Substitutions in a nanobody against ferrous iron transport protein A

The target was ferrous iron transport protein A, a small bacterial protein involved in iron uptake. The site brought together strands from both ends of its chain, nearby loops and a short stretch of helix.

Target sequence: MTLEALAVGTQWRVLGFQKGSADYRKRLLALGVTPGVEFSVSRVAPLGDPIELRLRGAAISVRKGEAQILILEKC

Starting nanobody (VHH) sequence: QVQLQESGGGLVQPGSSLRLSCAASGFPFSTSNMHWVRQAPGKGPEWVSSISGYNGKTNYATSVKGRFSISRDNPSKTLYLQMNSLRPEDSAVYYCARLVLSFKGGKWVLEEYRGQGTQVTVSS

Structure prediction before any mutation:
Amino acid sequence: MTLEALAVGTQWRVLGFQKGSADYRKRLLALGVTPGVEFSVSRVAPLGDPIELRLRGAAISVRKGEAQILILEKC
Amino acid sequence: QVQLQESGGGLVQPGSSLRLSCAASGFPFSTSNMHWVRQAPGKGPEWVSSISGYNGKTNYATSVKGRFSISRDNPSKTLYLQMNSLRPEDSAVYYCARLVLSFKGGKWVLEEYRGQGTQVTVSS
Repeated sequence: MTLEALAVGTQWRVLGFQKGSADYRKRLLALGVTPGVEFSVSRVAPLGDPIELRLRGAAISVRKGEAQILILEKC
Repeated sequence: QVQLQESGGGLVQPGSSLRLSCAASGFPFSTSNMHWVRQAPGKGPEWVSSISGYNGKTNYATSVKGRFSISRDNPSKTLYLQMNSLRPEDSAVYYCARLVLSFKGGKWVLEEYRGQGTQVTVSS
């Protein structure tokens, strides 16, 4: 099953990161997007970028390319 | 390596109850989110229920809410679905599943790890 984008209102748990972008991984870790954390998708901007995630009671923005390195588990 | 095996299905009358079981191995079951998904003949898969591996929070599709109850026993690596007040539209093959999403080939790909399923038939 394939999806064009992360849908607003969906909830995911981070399993880890795909290889190939240490800079993206560092930024996600700095924002609190770490293995084991759960987030919901609260907003996606009109062009699909940025994507607003809600985790630990706060909203953060990530770029589409940053989000694409995530390996996620459906909540 | 991931192995899931569903059991407990059968042929029952409307209004009956059944309890499905799912034996899991090959992954860290106690910390994994688990799902029940069903598929009726000639139809696409339908998500039924989930239970969090983090805090045990449960969620249900509107079509089953109030009638079905998902639970788990982490020591035995077993997932359950208690199905009450069964209706003919609940007839399907039921699968327990682990759902993993990653970006591959320019698209988000949702991979469903599931067993062979257990048939539930509700018929008068």

All structures and changes in binding were computational predictions, and none was checked by measurement. Numbering is sequential along each chain and follows no antibody scheme.

The starting nanobody used two of its binding loops. CDR1 met target Arg13, Glu73 and Lys74, while CDR3 made backbone hydrogen bonds to both terminal strands and laid nonpolar side chains against the surrounding surface. Each variant was built on the running best, initially this design, and compared with it.

The substitution p.Trp108Met, in CDR3, was predicted to weaken binding. The tryptophan had spanned target Leu3, Ala5, Leu6, Ala67 and Gln68, of which methionine reached only Leu3 and Gln68. Its backbone hydrogen bonding moved from target Leu3 to Met1 and Thr2, and binder Leu110 lost its bond to Met1. A thin, flexible side chain probably could not replace the broad ring, and Trp108 was kept.

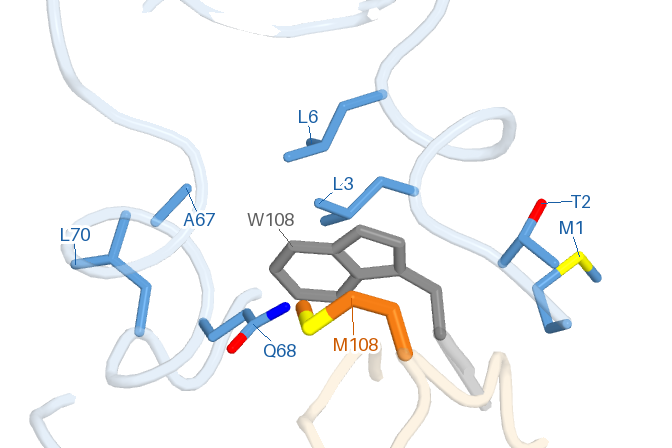
Binder p.Trp108Met near target Leu3, Leu6, Ala67 and Gln68, with the old side chain gray, the new one orange and target residues blue. In every panel, a dashed line is a polar contact in that particular model; the text goes by what most predictions agree on, which may be fewer bonds.

In CDR1, p.Ser32Asp gave a large predicted loss. Serine had only grazed target Arg13 and Glu73, and the aspartate variant could not be placed reliably on the target. Repulsion from Glu73 was a possible cause, but no dependable structure showed it.

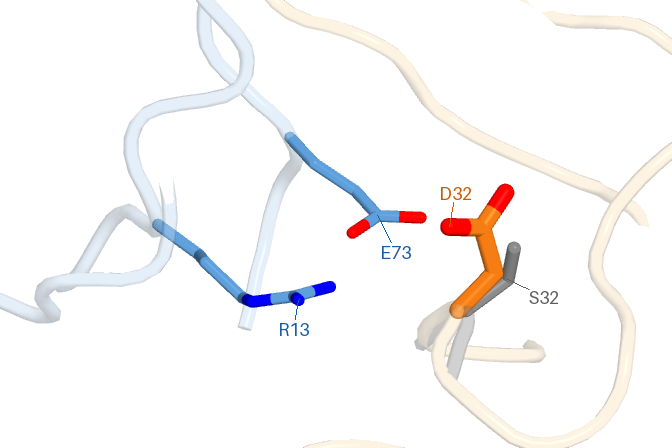
Binder p.Ser32Asp overlaid on the earlier pose, beside target Arg13 and Glu73.

The CDR2 substitution p.Ser52Asn was predicted to improve binding. Where serine had scarcely reached target Glu38, asparagine formed hydrogen bonds to both Glu38 and Arg13. Its longer side chain ends in an amide that can donate and accept hydrogen bonds, which plausibly suited this oppositely charged pair. This variant became the running best.

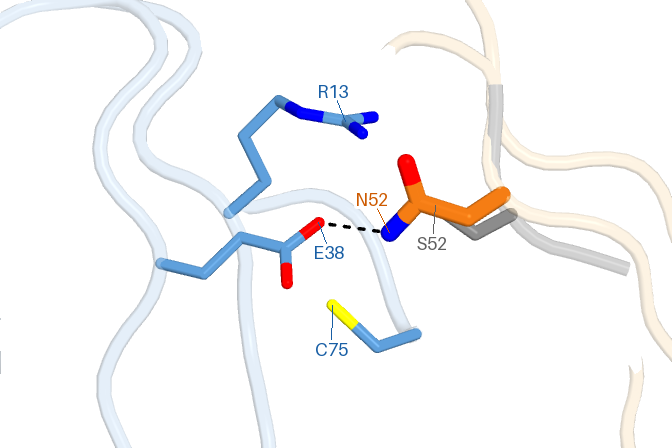
Binder p.Ser52Asn with target Arg13, Glu38 and Cys75.

A large predicted loss followed p.Arg98Phe, at the start of CDR3. Arginine had formed a salt bridge with target Glu73, and the variant yielded no trustworthy complex. Either the missing charge or the difficulty of housing a rigid ring could have been responsible.

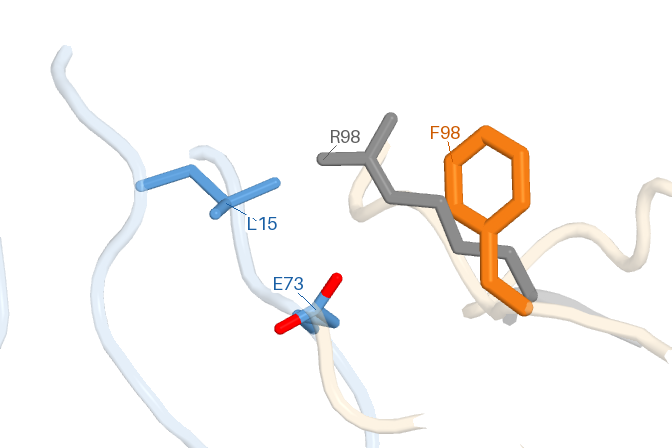
Binder p.Arg98Phe overlaid on the earlier pose, near target Leu15 and Glu73.

One residue along, p.Leu99Asn was predicted to impair binding severely. Like leucine, asparagine lay against target Lys74 and shared a backbone hydrogen bond with it. Only the packing of binder His35 against that lysine disappeared, so the contacts did little to explain the size of the loss.

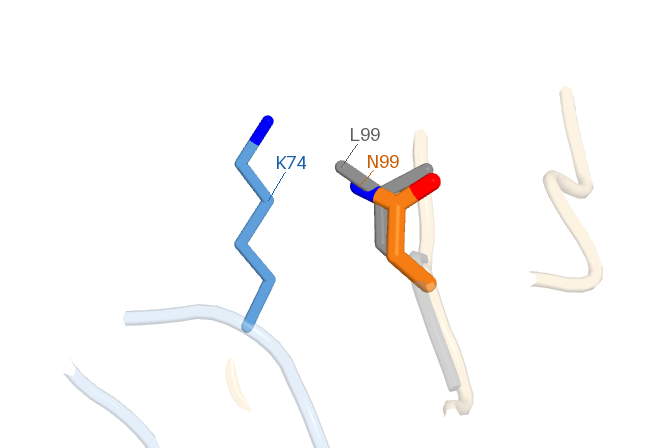
Binder p.Leu99Asn beside target Lys74.

With p.Asn33Ser in CDR1, predicted binding was essentially unchanged. Serine retained the backbone hydrogen bond to target Glu73 and the contact with Cys75, but gave up hydrogen bonds to Arg13 and the Lys74 backbone, as well as packing against Glu73 and Lys74. Those interactions apparently added little net benefit here. The running best kept Asn33.

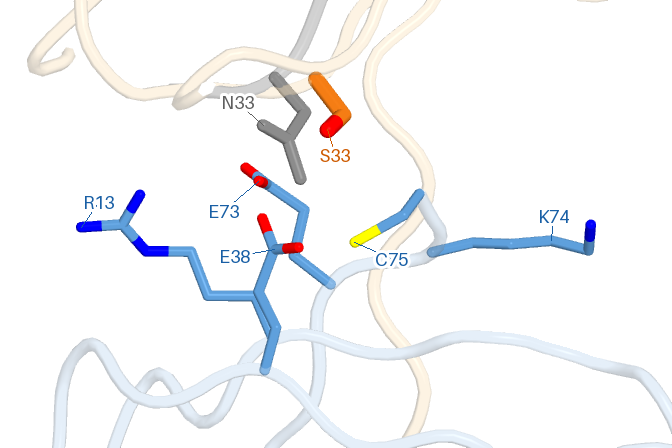
Binder p.Asn33Ser among target Arg13, Glu73, Lys74 and Cys75.

Combining p.Ser32Arg and p.His35Trp in CDR1 with p.Leu110Trp in CDR3 produced a large predicted loss. Previously, Ser32 had lain at the fringe of target Arg13 and Glu73, His35 had bonded to the Lys74 backbone, and Leu110 had rested against Met1 and Trp12. No reliable binding arrangement emerged. Three larger side chains may have crowded the interface, but their effects could not be separated.

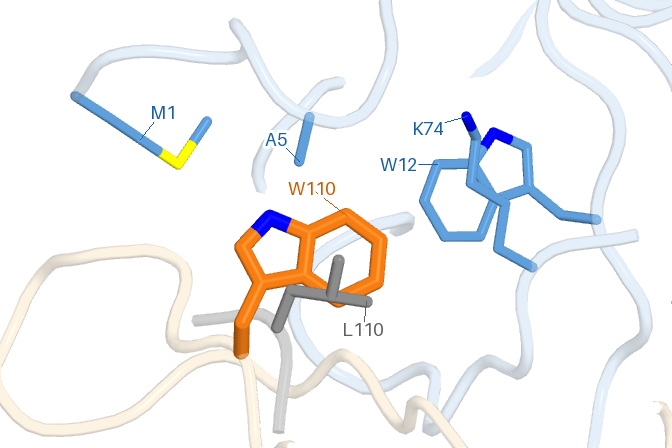
Binder p.Leu110Trp with target Met1, Ala5, Trp12 and Lys74.

A variant carrying p.Thr31Lys in CDR1, p.Gly53Glu in CDR2 and p.Val109Gln in CDR3 was predicted to weaken binding greatly. Position 31 kept its backbone hydrogen bond to target Arg13, while positions 53 and 109 went from marginal contact to nothing persistent. Binder Lys107 also left target Thr2, and binder Trp108 lost both its bond and its packing with target Leu3. This suggested disturbed pairing along the target's first strand, without implicating any one substitution.

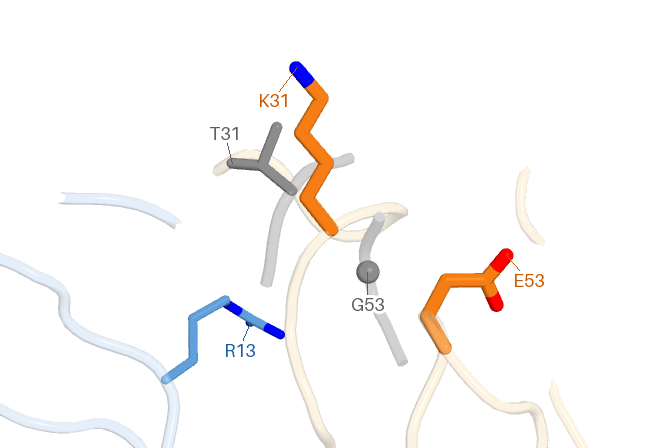
Binder p.Thr31Lys and p.Gly53Glu near target Arg13.

The CDR1 substitution p.Ser32Lys left predicted binding about the same. Lysine reached target Leu15, which serine had not, while binder Arg98 lost its salt bridge to target Glu73. The new packing may have offset that loss, or the bridge may have contributed only modestly. The lysine was not carried forward.

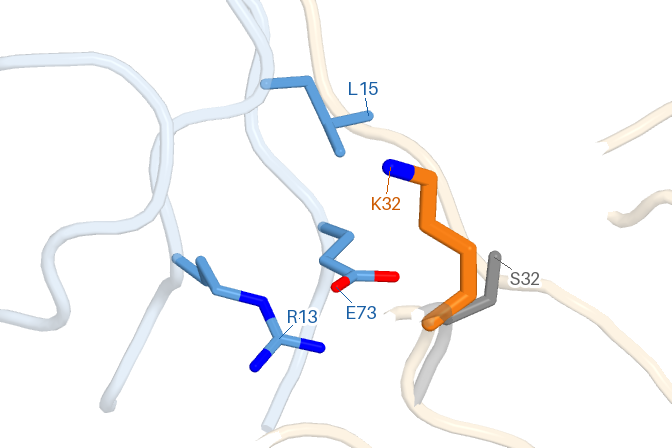
Binder p.Ser32Lys with target Arg13, Leu15 and Glu73.

In CDR3, p.Leu101Trp brought a large predicted loss. Leucine had nestled among target Leu3, Trp12 and Leu72, whereas tryptophan packed only against Trp12, although the backbone bond to Leu72 survived. Binder His35 also lost its hold on target Lys74, and binder Arg98 its salt bridge. The ring was probably too bulky for this hydrophobic patch and displaced its neighbours.

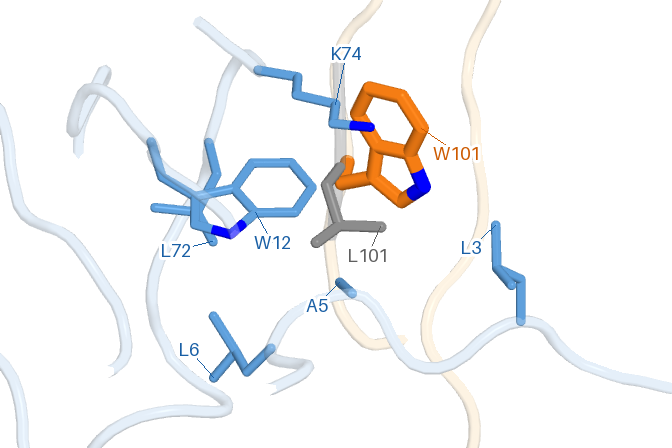
Binder p.Leu101Trp among target Leu3, Trp12, Leu72 and Lys74.

Removing a CDR1 side chain with p.Ser32Gly was predicted to impair binding sharply. Glycine retained only a faint contact with target Glu73, and neighbouring binder Asn33 lost its hydrogen bond to the backbone of target Lys74. Since serine had made so little direct contact, added loop flexibility was a plausible explanation.

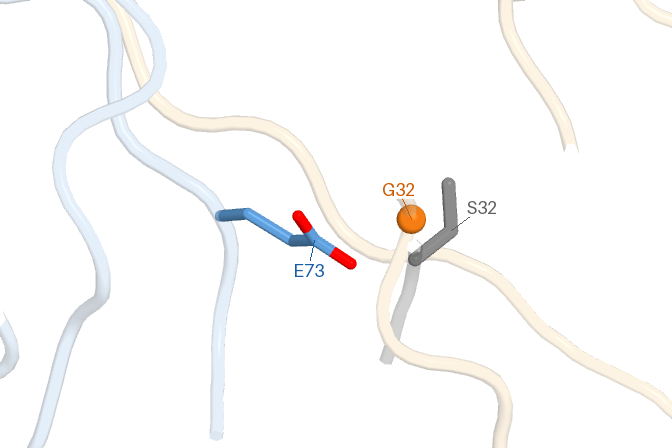
Binder p.Ser32Gly beside target Glu73.

For p.Val100Asn in CDR3, the result was a large predicted loss. Valine had rested on target Leu15, and the variant had no dependable placement. A polar amide may have been a poor replacement for a branched, strand-favouring residue, since binder positions 99 and 101 on either side both paired with the target backbone.

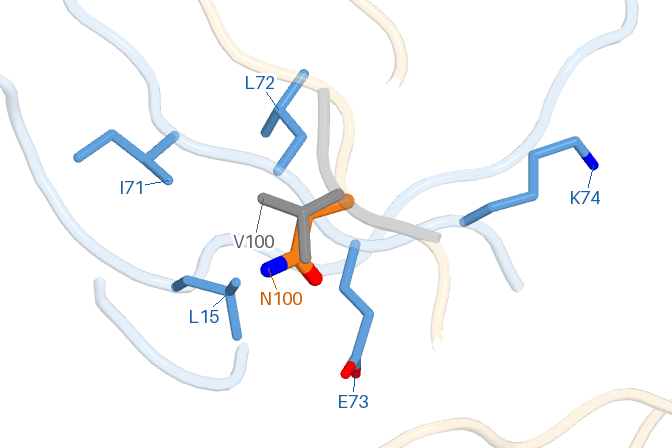
Binder p.Val100Asn overlaid on the earlier pose, near target Leu15, Ile71, Leu72 and Glu73.

Together, p.Ser32Ala in CDR1 and p.Val100Ile and p.Ser102Tyr in CDR3 were predicted to strengthen binding. Isoleucine packed against target Glu73, where valine had met Leu15. Alanine only brushed Glu73, and tyrosine, like the serine before it, hardly engaged target Gln18 and Leu70. These modest changes neither explained the gain nor showed which substitution supplied it. All three joined Asn52 in the running best.

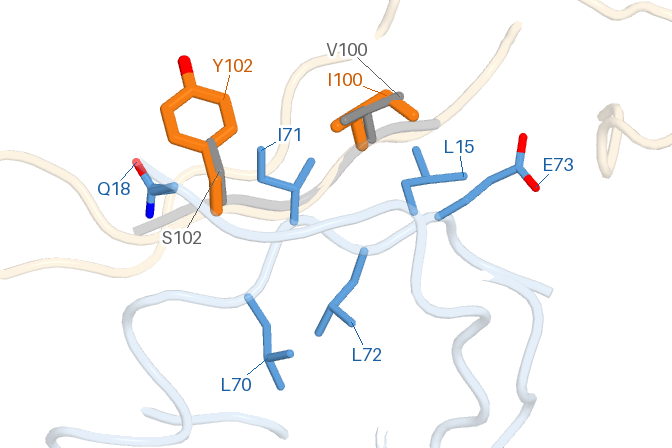
Binder p.Val100Ile and p.Ser102Tyr with target Leu15, Gln18, Leu70 and Glu73.

The combination of p.Asn33Phe in CDR1, p.Ser50Phe in CDR2 and p.Trp108Met in CDR3 led to a large predicted loss. Phe33 lacked asparagine's side-chain hydrogen bonds to target Glu73 and Lys74, and Phe50 found no lasting contact where serine had skimmed Cys75. Met108 touched only target Thr2 and Leu3, and the backbone bonds from binder positions 108 and 110 were gone. The methionine had been unfavourable alone and probably contributed, though its share was unknown.

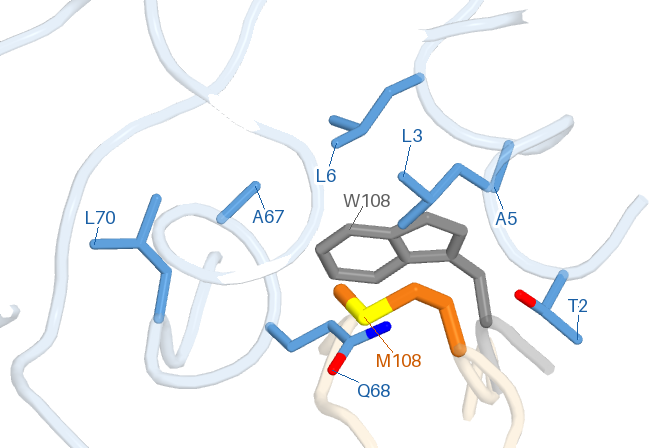
Binder p.Trp108Met with target Thr2, Leu3, Leu6 and Gln68.

In CDR3, p.Leu99Asp gave a predicted gain. Aspartate preserved leucine's backbone hydrogen bond and packing with target Lys74, while binder His35 stopped packing against that lysine. Asparagine had shown the same pattern yet fared far worse, which pointed to attraction between the negative carboxylate and the positive lysine. This remained an inference, as no salt bridge was modelled and the two variants had different backgrounds. Asp99 entered the running best.

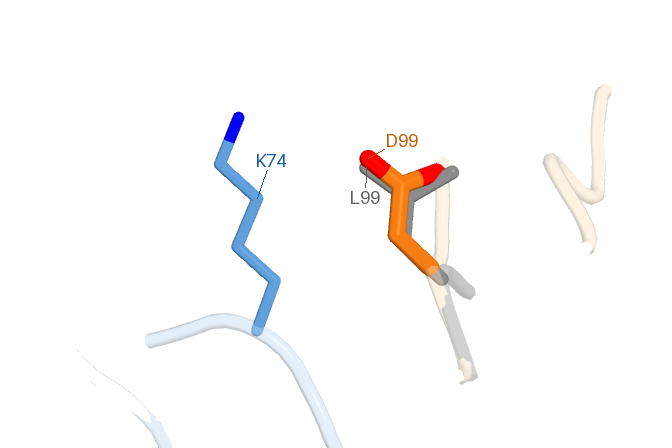
Binder p.Leu99Asp beside target Lys74.

The CDR1 substitution p.Ala32Gly was predicted to weaken binding markedly. Neither residue made much contact itself, but binder Asn33 lost a hydrogen bond to target Glu73 and contact with Cys75, and binder Asn52 lost its bond to target Glu38. New CDR3 packing against target Leu15, Gln18 and Leu72 did not compensate. As before, glycine may have loosened the loop.

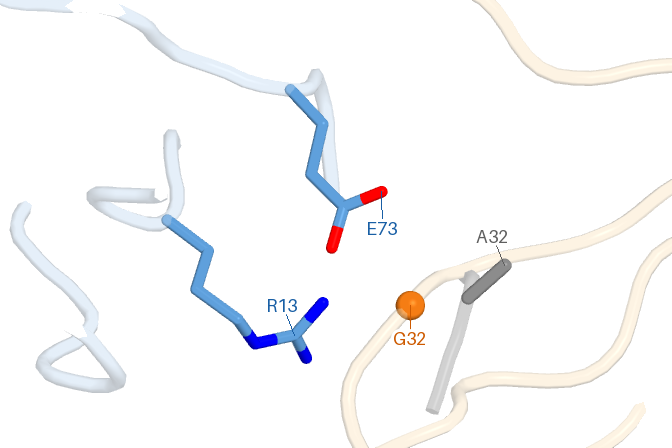
Binder p.Ala32Gly near target Arg13 and Glu73.

With p.Ile100Tyr in CDR3 came a large predicted loss. Isoleucine had lain against target Glu73, whereas the tyrosine variant could not be positioned with confidence. The long aromatic side chain may not have fitted so close to the paired backbones.

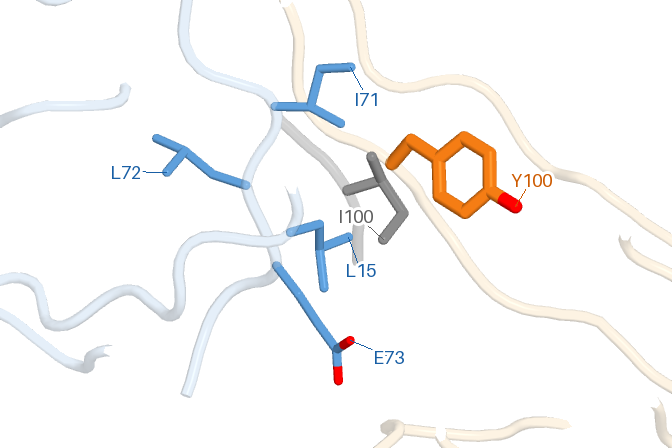
Binder p.Ile100Tyr overlaid on the earlier pose, near target Leu15, Ile71, Leu72 and Glu73.

A variant joining p.Thr31Asn and p.Asn33Ser in CDR1 with p.Tyr102Ser in CDR3 was predicted to impair binding greatly. The hydrogen bonds to target Arg13 and Glu73 persisted, and position 102 stayed peripheral. Contact with target Cys75 passed from binder position 33 to His35, and binder Tyr54 gained contact with Arg13. These shifts offered no clear explanation. Ser33 had been tolerated in an earlier background, but this variant did not isolate the value of Thr31 or Tyr102.

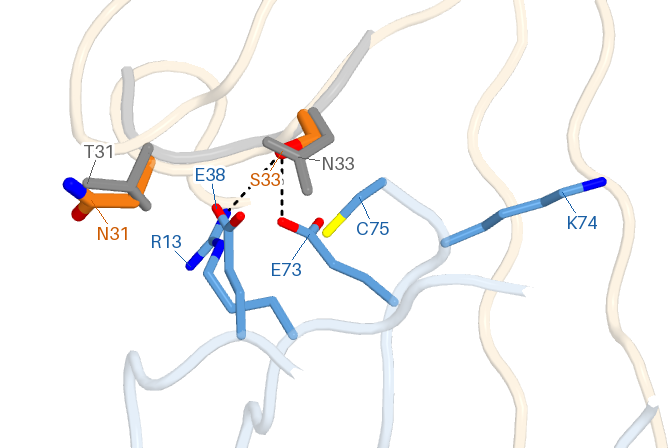
Binder p.Asn33Ser and p.Thr31Asn with target Arg13, Glu73, Lys74 and Cys75.

The CDR3 substitution p.Phe103Ile resulted in a large predicted loss. Isoleucine maintained the backbone hydrogen bond to target Gln18 and the packing against Gln68. However, binder Trp108 lost contact with target Ala5 and Gln68, and binder Asn33 lost a bond to Glu73, although binder His35 and Tyr54 gained packing. The phenyl ring may have helped to seat Trp108, and it was retained.

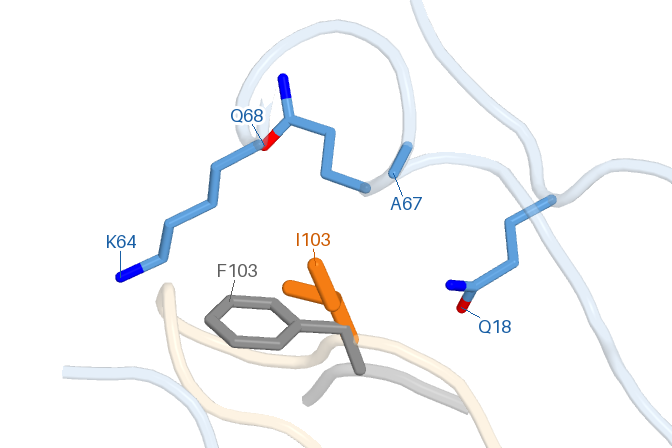
Binder p.Phe103Ile with target Gln18, Lys64, Ala67 and Gln68.

The best design overall carried p.Ser32Ala, p.Ser52Asn, p.Leu99Asp, p.Val100Ile and p.Ser102Tyr. It showed a large predicted gain over the start, and its interface was modelled with confidence.

Final sequence: QVQLQESGGGLVQPGSSLRLSCAASGFPFSTANMHWVRQAPGKGPEWVSSINGYNGKTNYATSVKGRFSISRDNPSKTLYLQMNSLRPEDSAVYYCARDILYFKGGKWVLEEYRGQGTQVTVSS

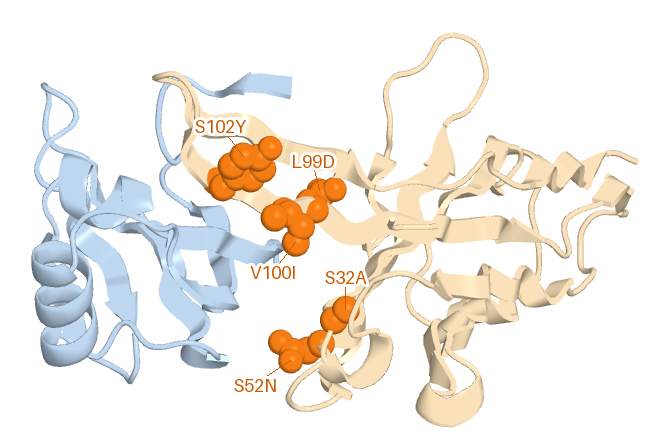
The whole final complex, with the target pale blue, the binder pale orange and side chains that differ from the start as orange spheres.

Against this target, the predictions favoured a CDR3 whose backbone paired with both terminal strands, through binder positions 99 and 101 at target Lys74 and Leu72, and positions 108 and 110 at Leu3 and Met1. The preferred nonpolar side chains were a branched aliphatic residue at 100, leucine at 101 against target Trp12 and Leu72, phenylalanine at 103, and tryptophan at 108 reaching from target Leu3 to the helix. On the polar side, they favoured binder Asn52 near target Glu38, binder Arg98 opposite target Glu73 and binder Asp99 beside target Lys74. Binder Ala32, Ile100 and Tyr102 were supported as a gain only in combination, and position 33 accepted serine as a lone change.

The predictions argued against glycine or aspartate at binder position 32, phenylalanine at 98, asparagine at 99, asparagine or tyrosine at 100, and tryptophan at 101. They also disfavoured trading the rings at 103 and 108 for isoleucine and methionine, respectively. Several large predicted losses left the substituted residue's own contacts nearly intact while contacts elsewhere changed, so variants were best judged across the whole interface.